Fitting a nanobody to the helices of TnpV

This site on TnpV, a protein from Bacillota, mixes charged and oily side chains on a largely helical surface. A binder has to cover the nonpolar patches without cutting nearby charges off from water and leaving them unpaired. Every structure here is a computed model, and every effect on binding is predicted from those models rather than measured.

Target sequence: MSKIDVSYTEIDGVNIPNIQISNNSEDDRPLGKYGRMAMEYLKEQNPQRYMILKMDGTLMATMHWVQEKAVEKIEHITQQMLKSDPMPNTEDIMEKTRHMNSLRSAAEEIVLNELIYKVR

Starting nanobody: QVQLVESGGGLVQPGGSLRLSCVASGFTFITFDDLDMGWFRQAPGKEREGLSLILGLLSSFTSYSDSVKGRFTISRDNAKNTVYLQMNSLKPEDTAVYYCVAGDQISDSDSSYWGQGTQVTVSS

The predicted pose of the binder on its target:
């Protein structure tokens, strides 16, 4: 029997793999924050597309892919922001953490608007 | 409600090592992967001291206080909902109750979850 045949569907300018139904244990793992946000947005804004992915058995693999891409972009943007807005010179690790949380929140807003909450 | 349970404390000689573990449970609307995790300690008569933090979703970003940098290492295993503190080259000054802490990666509130603490004693 051949391996999974992967095709892609474009959602909001992003190519999303159309993964055939498989018993993939990674698809049973909890969906991360951005994958959940993407799924809720898809369900609300394009319920026909949501149902297609669900009936194809590819919904969770697609949402995990979105999660992974979102995290990758947030990490990249946050690292770039650190270059222009560096860690404060302090011994207080809570102040350092608040700084990182601020940068992460700014990066998150960019990624949500560019990747997850795109109406097409 | 998130609950945190520390383990791995005990008595150790100066120069020795311990590995603390903190297992998280009780998730409803968040996953462990999303949580920022950290370790604090408090010695008798001293203020609580933050030691190390590891961010959720940005786990490449870790931080350490100067007092433990180079000796302690924070890590996490998201598959086991566990954060670790590897403590090497222990000194008598490291004697304290060690607390695991967790918070939502959204830092719009002061709601952090704390474990009950585990005693670490470093003495000859």
């Amino acid at each position: 029997m051949s391996k999974i045949d992967v095709s892609y569907t474009e959602i909001d300018g992003v190519n999303i793999p159309n993964i055939q139904i498989s018993n993939n244990s990674e698809d049973d793992r909890p969906l991360g924050k951005y994958g959940r946000m993407a799924m809720e947005y898809l369900k609300e804004q394009n319920p026909q597309r949501y149902m297609i992915l669900k009936m194809d058995g590819t919904l969770m693999a697609t949402m995990h892919w979105v999660q992974e891409k979102a995290v990758e972009k947030i990490e990249h943007i946050t690292q770039q922001m650190l270059k222009s807005d560096p860690m404060p010179n302090t011994e207080d690790i809570m102040e350092k953490t608040r700084h990182m949380n601020s940068l992460r929140s700014a990066a998150e807003e960019i990624v949500l608007n560019e990747l997850i909450y795109k109406v097409r | 409600q998130v609950q945190l349970v520390e383990s791995g404390g005990g008595l150790v000689q100066p120069g020795g090592s311990l590995r603390l573990s903190c297992v998280a449970s009780g998730f409803t609307f968040i996953t462990f992967d999303d949580l920022d995790m950290g370790w604090f300690r408090q010695a008798p008569g001293k203020e609580r001291e933050g030691l190390s933090l590891i961010l959720g979703l940005l786990s490449s970003f870790t931080s350490y206080s100067d007092s433990v940098k180079g000796r302690f290492t924070i890590s996490r295993d998201n598959a086991k909902n566990t954060v670790y503190l590897q403590m090497n080259s222990l000194k008598p000054e490291d004697t304290a109750v060690y607390y695991c802490v967790a918070g939502d990666q959204i830092s719009d509130s002061d709601s952090s979850y704390w474990g009950q603490g585990t005693q670490v004693t470093v003495s000859s």

Residues are numbered sequentially along each chain, not by an antibody scheme. At the start, D34 and D36 in the binder's CDR1 loop form salt bridges with target R36 and R104, while CDR2 lays several leucines and a phenylalanine against the helices. Each round alters the parent sequence, meaning the best design so far, and is compared with it.

1. L57R + I106Q, in CDR2 and CDR3, ranks far worse. Binder L57 rests against target Y34 in the parent, while I106 has no consistent partner. The variant cannot be placed reliably on the target, so its contacts are unknown. Putting a charge where leucine meets an aromatic ring is a plausible cost, but the two changes cannot be separated.

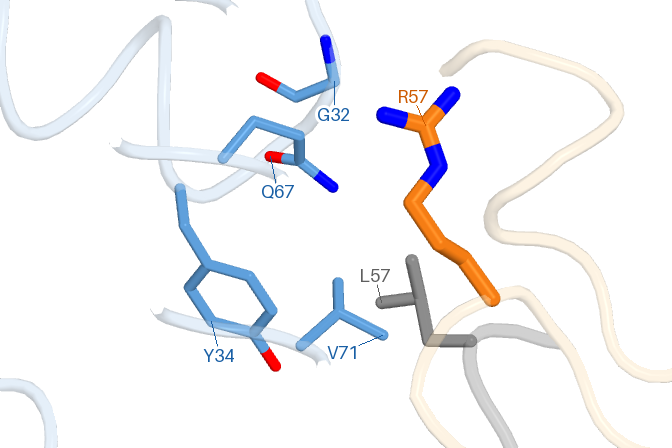
L57R laid onto the parent's pose near target Y34, Q67 and V71, with the old side chain gray, the new one orange and target residues blue. In every panel, a dashed line is a polar contact in that particular model; only those that persist from model to model count as bonds in the text.

2. L57Y gives a better predicted binder. Tyrosine keeps this CDR2 position against target Y34, reaches target V71, and forms hydrogen bonds to target Q67 and the backbone of K33. A broad ring tipped with a hydroxyl seems to suit a nonpolar patch with polar edges. Y57 joins the parent sequence.

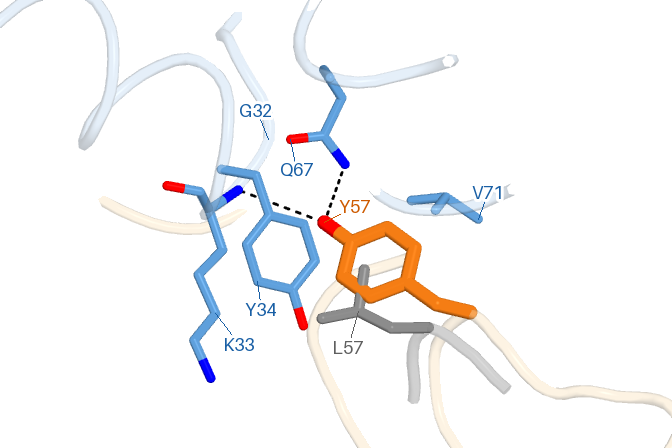
L57Y beside target K33, Y34, Q67 and V71.

3. With L58N + S60Y, both in CDR2, the design ranks far worse. In the parent, binder L58 lies among target I74, E75, T78 and R104, and binder S60 hydrogen-bonds to that same E75. No dependable arrangement emerges for the variant. Asparagine may be too polar for the leucine's place, tyrosine may be too bulky for the serine's, or both.

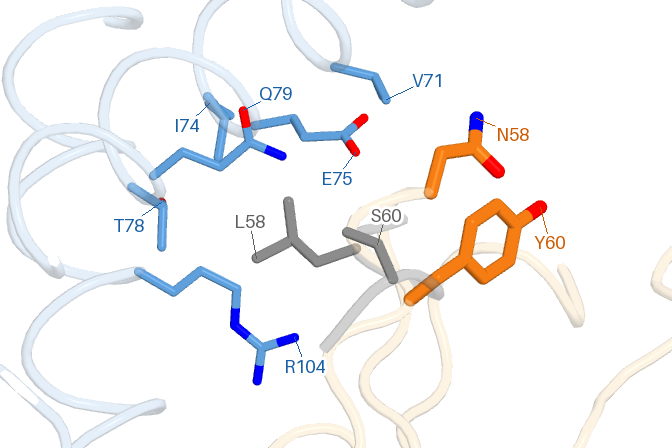
L58N + S60Y laid onto the parent's pose near target I74, E75, T78 and R104.

4. Y57G is a far poorer predicted binder. Glycine removes the ring that touches target Y34 and V71, along with the hydroxyl, and the model no longer settles on a clear complex. Lost packing is a likely cause, and glycine's flexibility may also loosen CDR2.

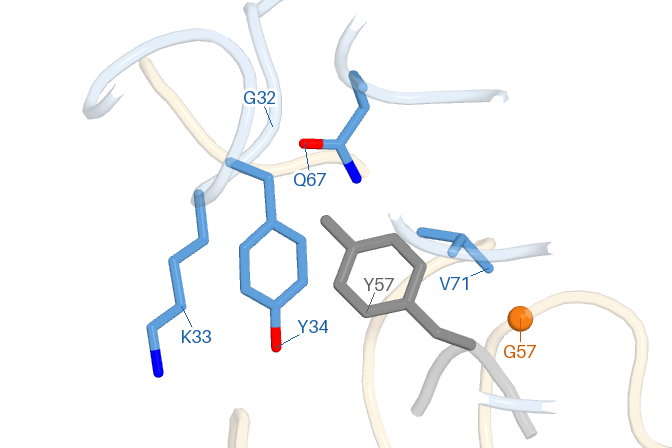
Y57G with target K33, Y34, Q67 and V71.

5. D36E, in CDR1, ranks far worse. The parent's aspartate forms a salt bridge with target R104, whereas the variant's position is too uncertain to assign contacts. Glutamate carries the same charge on a side chain one carbon longer, which suggests that reach and geometry matter here as well as charge.

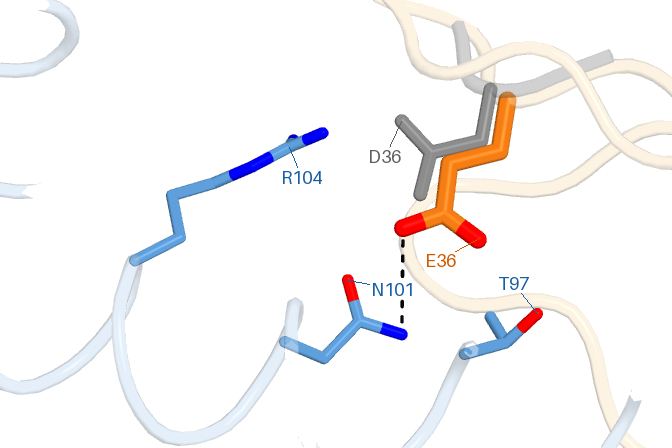
D36E near target T97, N101 and R104.

6. D33E + G56A ranks better. In CDR1, binder D33 has no regular partner, but the longer E33 hydrogen-bonds to target Q67. In CDR2, G56 only grazes target R104, while A56 makes a backbone hydrogen bond to it, perhaps because alanine steadies the loop. Binder S60 also gains a backbone hydrogen bond to target E75. In exchange, binder L53 leaves target T97, Y57 loses its bond to target Q67, and D108 loses a salt bridge to target R98. Both changes are carried forward, and neither can take sole credit.

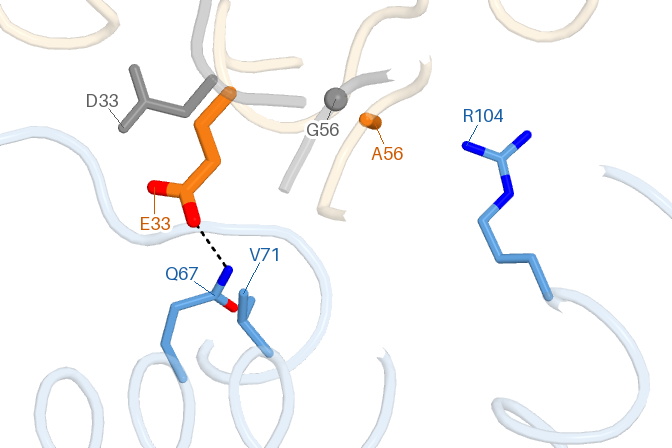
D33E + G56A with target Q67, V71 and R104.

7. The CDR2 pair A56T + Y57L makes a poorer predicted binder. Threonine keeps the backbone bond to target R104 and adds another hydrogen bond to it. Leucine touches target Y34 and V71, as tyrosine does, and also I74 and R104. Despite these and other gains, hydrogen bonds from binder E33 to target Q67 and from binder S60 to target E75 disappear. The local additions may come at the expense of the wider fit.

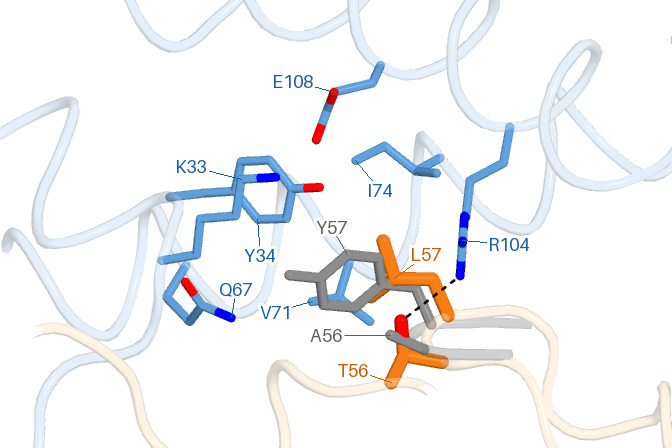
A56T + Y57L among target Y34, V71, I74 and R104.

8. L58D ranks far worse. This CDR2 leucine nestles against target E75, T78 and R104, whose side chains offer nonpolar carbon despite their polar groups. Aspartate instead sets a negative charge beside E75, and binder E33, A56 and S60 each lose a hydrogen bond. A new salt bridge from binder D104 to target K33 does not make up the difference. Repulsion and lost hydrophobic packing probably both contribute.

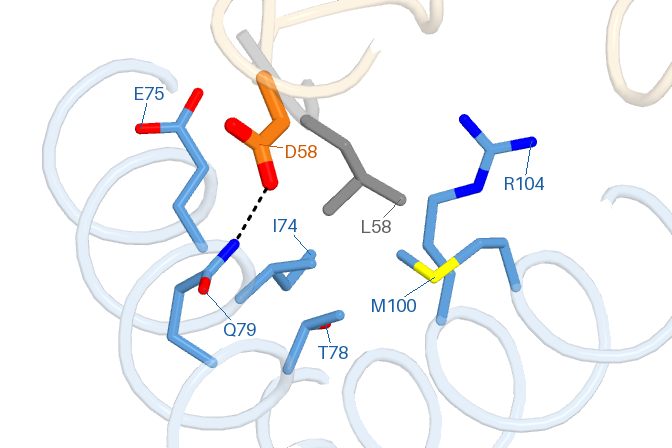
L58D near target E75, T78 and R104.

9. D34E + F61W + S112R yields a better predicted binder. In CDR1, E34 keeps the salt bridge to target R36 and still leans on target K33, though the bond to K33's backbone goes. In CDR2, F61 covers target M87 and M100, and the larger W61 extends over K96 and T97 too. In CDR3, R112 just brushes target M94, where serine has no lasting contact. Binder D36 also gains a hydrogen bond to target N101, and L53 adds packing against target M94 and T97. Tryptophan's wider ring is an appealing explanation, but this round does not isolate it. All three changes enter the parent sequence.

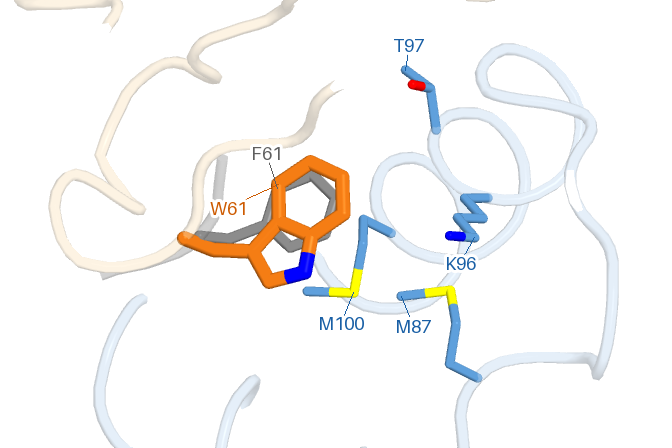
F61W against target M87, K96, T97 and M100.

10. D36I + S59H ranks far worse. Binder D36 bonds to target N101 and pairs with R104, but isoleucine can do neither and only skims them. Position 59 in CDR2 stays at the fringe of target E75 as either serine or histidine. Binder A56 and S107 also lose backbone hydrogen bonds. Given round 5, removing the aspartate is the likelier cause.

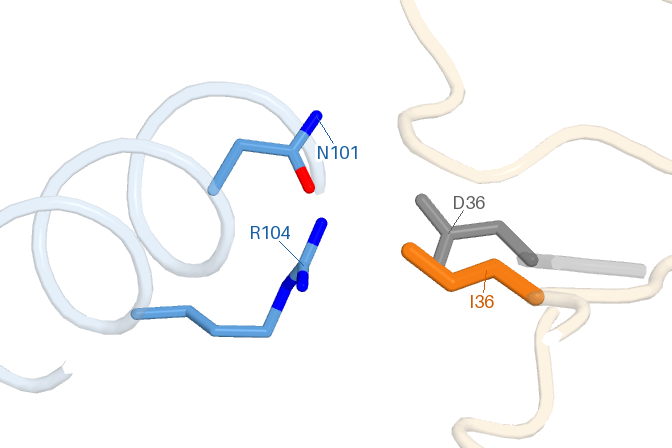
D36I beside target N101 and R104.

11. L53F + S107T leaves the ranking about the same. In CDR2, phenylalanine covers target I93, M94 and T97 just as leucine does. In CDR3, threonine preserves serine's packing against target T97 and R98 and its hydrogen bonds to N101. Both positions appear to have room for a somewhat larger relative. The parent sequence stays as it is.

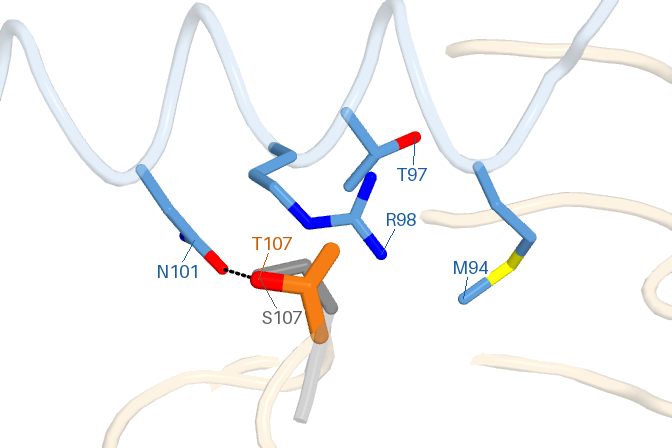
S107T with target M94, T97, R98 and N101.

12. E34L is a far poorer predicted binder. Leucine still lies against target K33 but cannot make glutamate's salt bridge to target R36, and binder I106 loses a backbone hydrogen bond to target N101. Since aspartate and glutamate both form the bridge, this CDR1 position seems to depend on negative charge more than on exact length.

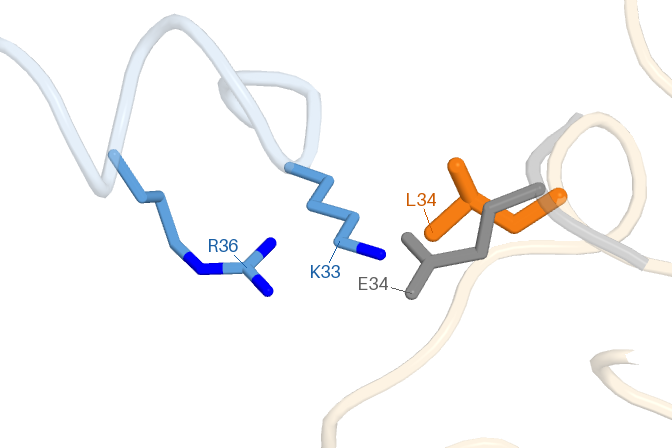
E34L next to target K33 and R36.

13. A56E, in CDR2, ranks worse. Glutamate keeps alanine's backbone hydrogen bond to target R104, yet forms no salt bridge with it. Elsewhere, binder L58 shifts from target E75 toward M100, and binder L55 and D104 gain contacts. These differences do not clearly explain the drop. Placing an acid near an arginine evidently does not guarantee a useful pair.

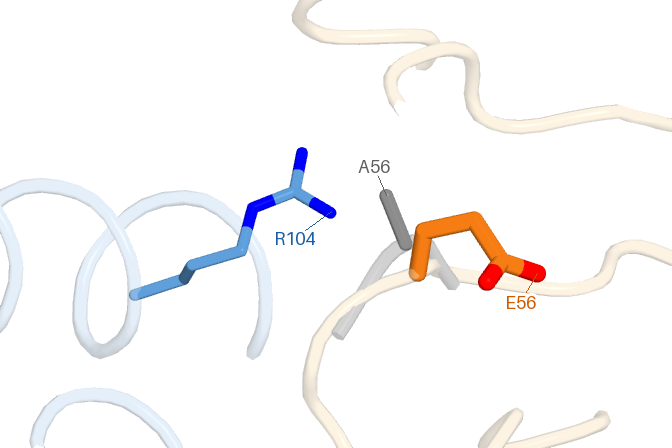
A56E beside target R104.

14. Combining D36G + S60H + W61R gives a far poorer predicted binder. Glycine gives up the CDR1 links to target N101 and R104. In CDR2, H60 loses serine's faint contact with target E75 and Q79, and R61 retains only target M100 from the patch under tryptophan. Binder S107 also loses packing and a backbone hydrogen bond. The damage is too widespread to assign to one change, though it fits the other results at position 36.

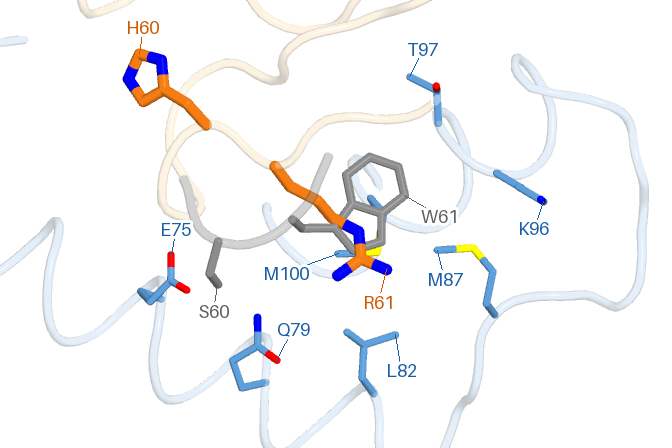
S60H + W61R near target E75, Q79, M87 and M100.

15. E33D + W61Y comes out roughly level with the parent sequence, which is retained. The shorter D33 only brushes target Q67 instead of hydrogen-bonding to it. Y61 keeps target M87 and M100 but not K96 or T97, while binder L55 picks up the T97 contact. Neither the Q67 bond nor tryptophan's full breadth appears essential, a reason for caution in crediting them for rounds 6 and 9.

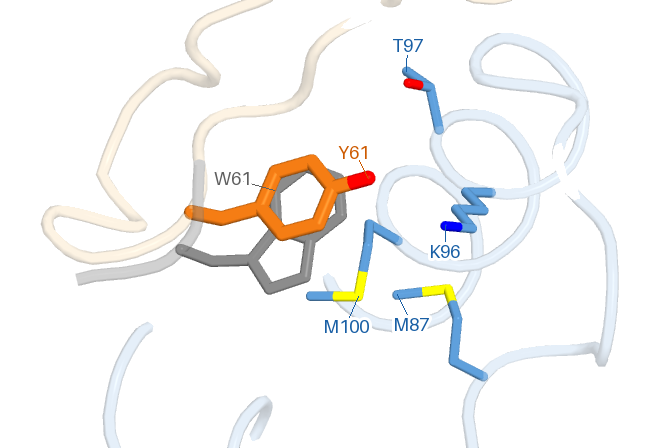
W61Y with target M87, K96, T97 and M100.

16. D36E + L55F ranks far worse. Binder E36 keeps the hydrogen bond to target N101 but loses the salt bridge to R104. In CDR2, F55 spreads from leucine's partner, target M100, onto T97 and N101, while binder A56, Q105 and I106 lose hydrogen bonds. D36E alone is very costly in round 5, so it may account for this result, leaving phenylalanine's own effect unknown.

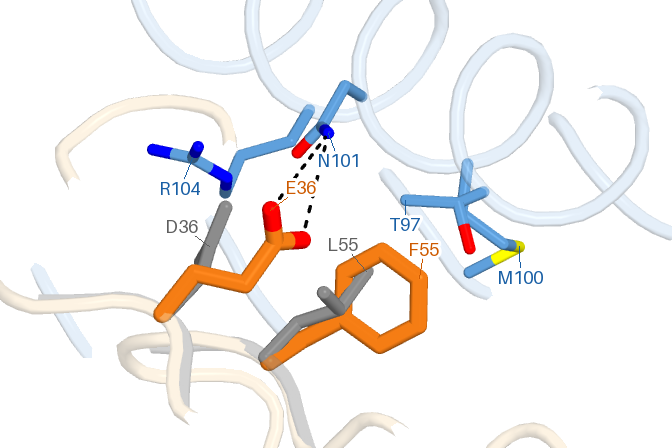
D36E + L55F among target T97, M100, N101 and R104.

The best design is the one from round 9, carrying D33E + D34E + G56A + L57Y + F61W + S112R. It is a far better predicted binder than the starting nanobody, and its interface is modelled with confidence.

Final sequence: QVQLVESGGGLVQPGGSLRLSCVASGFTFITFEELDMGWFRQAPGKEREGLSLILAYLSSWTSYSDSVKGRFTISRDNAKNTVYLQMNSLKPEDTAVYYCVAGDQISDSDSRYWGQGTQVTVSS

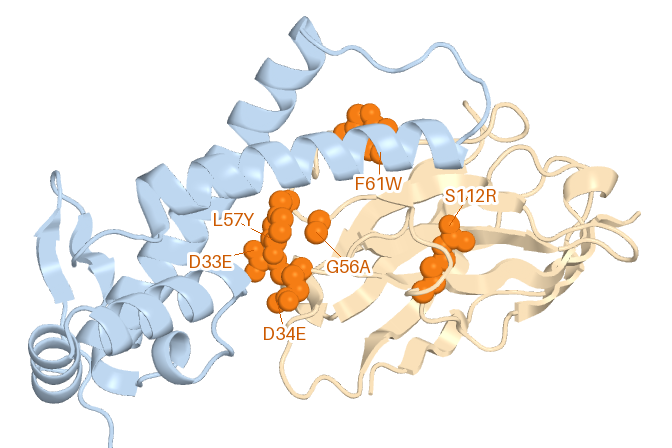
The final complex, with the target pale blue, the binder pale orange and the side chains that differ from the start as orange spheres.

The predictions favor a binder that meets this target's arginines with well-placed acids in CDR1. Position 36 prefers aspartate, facing target R104 and N101, and every variant that replaces it ranks far worse, even with glutamate. Position 34 accepts either acid opposite target R36.

In CDR2, they favor nonpolar and aromatic side chains: tyrosine at 57 against target Y34 and V71, leucine at 58 against target E75, T78 and R104, and an aromatic ring at 61 over target M87 and M100. Position 56 seems best kept small, as alanine, with its backbone bonded to target R104. There is apparent latitude for leucine or phenylalanine at 53, and for serine or threonine at 107, where CDR3 hydrogen-bonds to target N101.

The predictions argue against lengthening or removing the acid at 36, trading the acid at 34 for a hydrophobic residue, putting an acid at 56 or 58, and stripping the side chain from 57. Extra contacts elsewhere do not appear to repay those losses.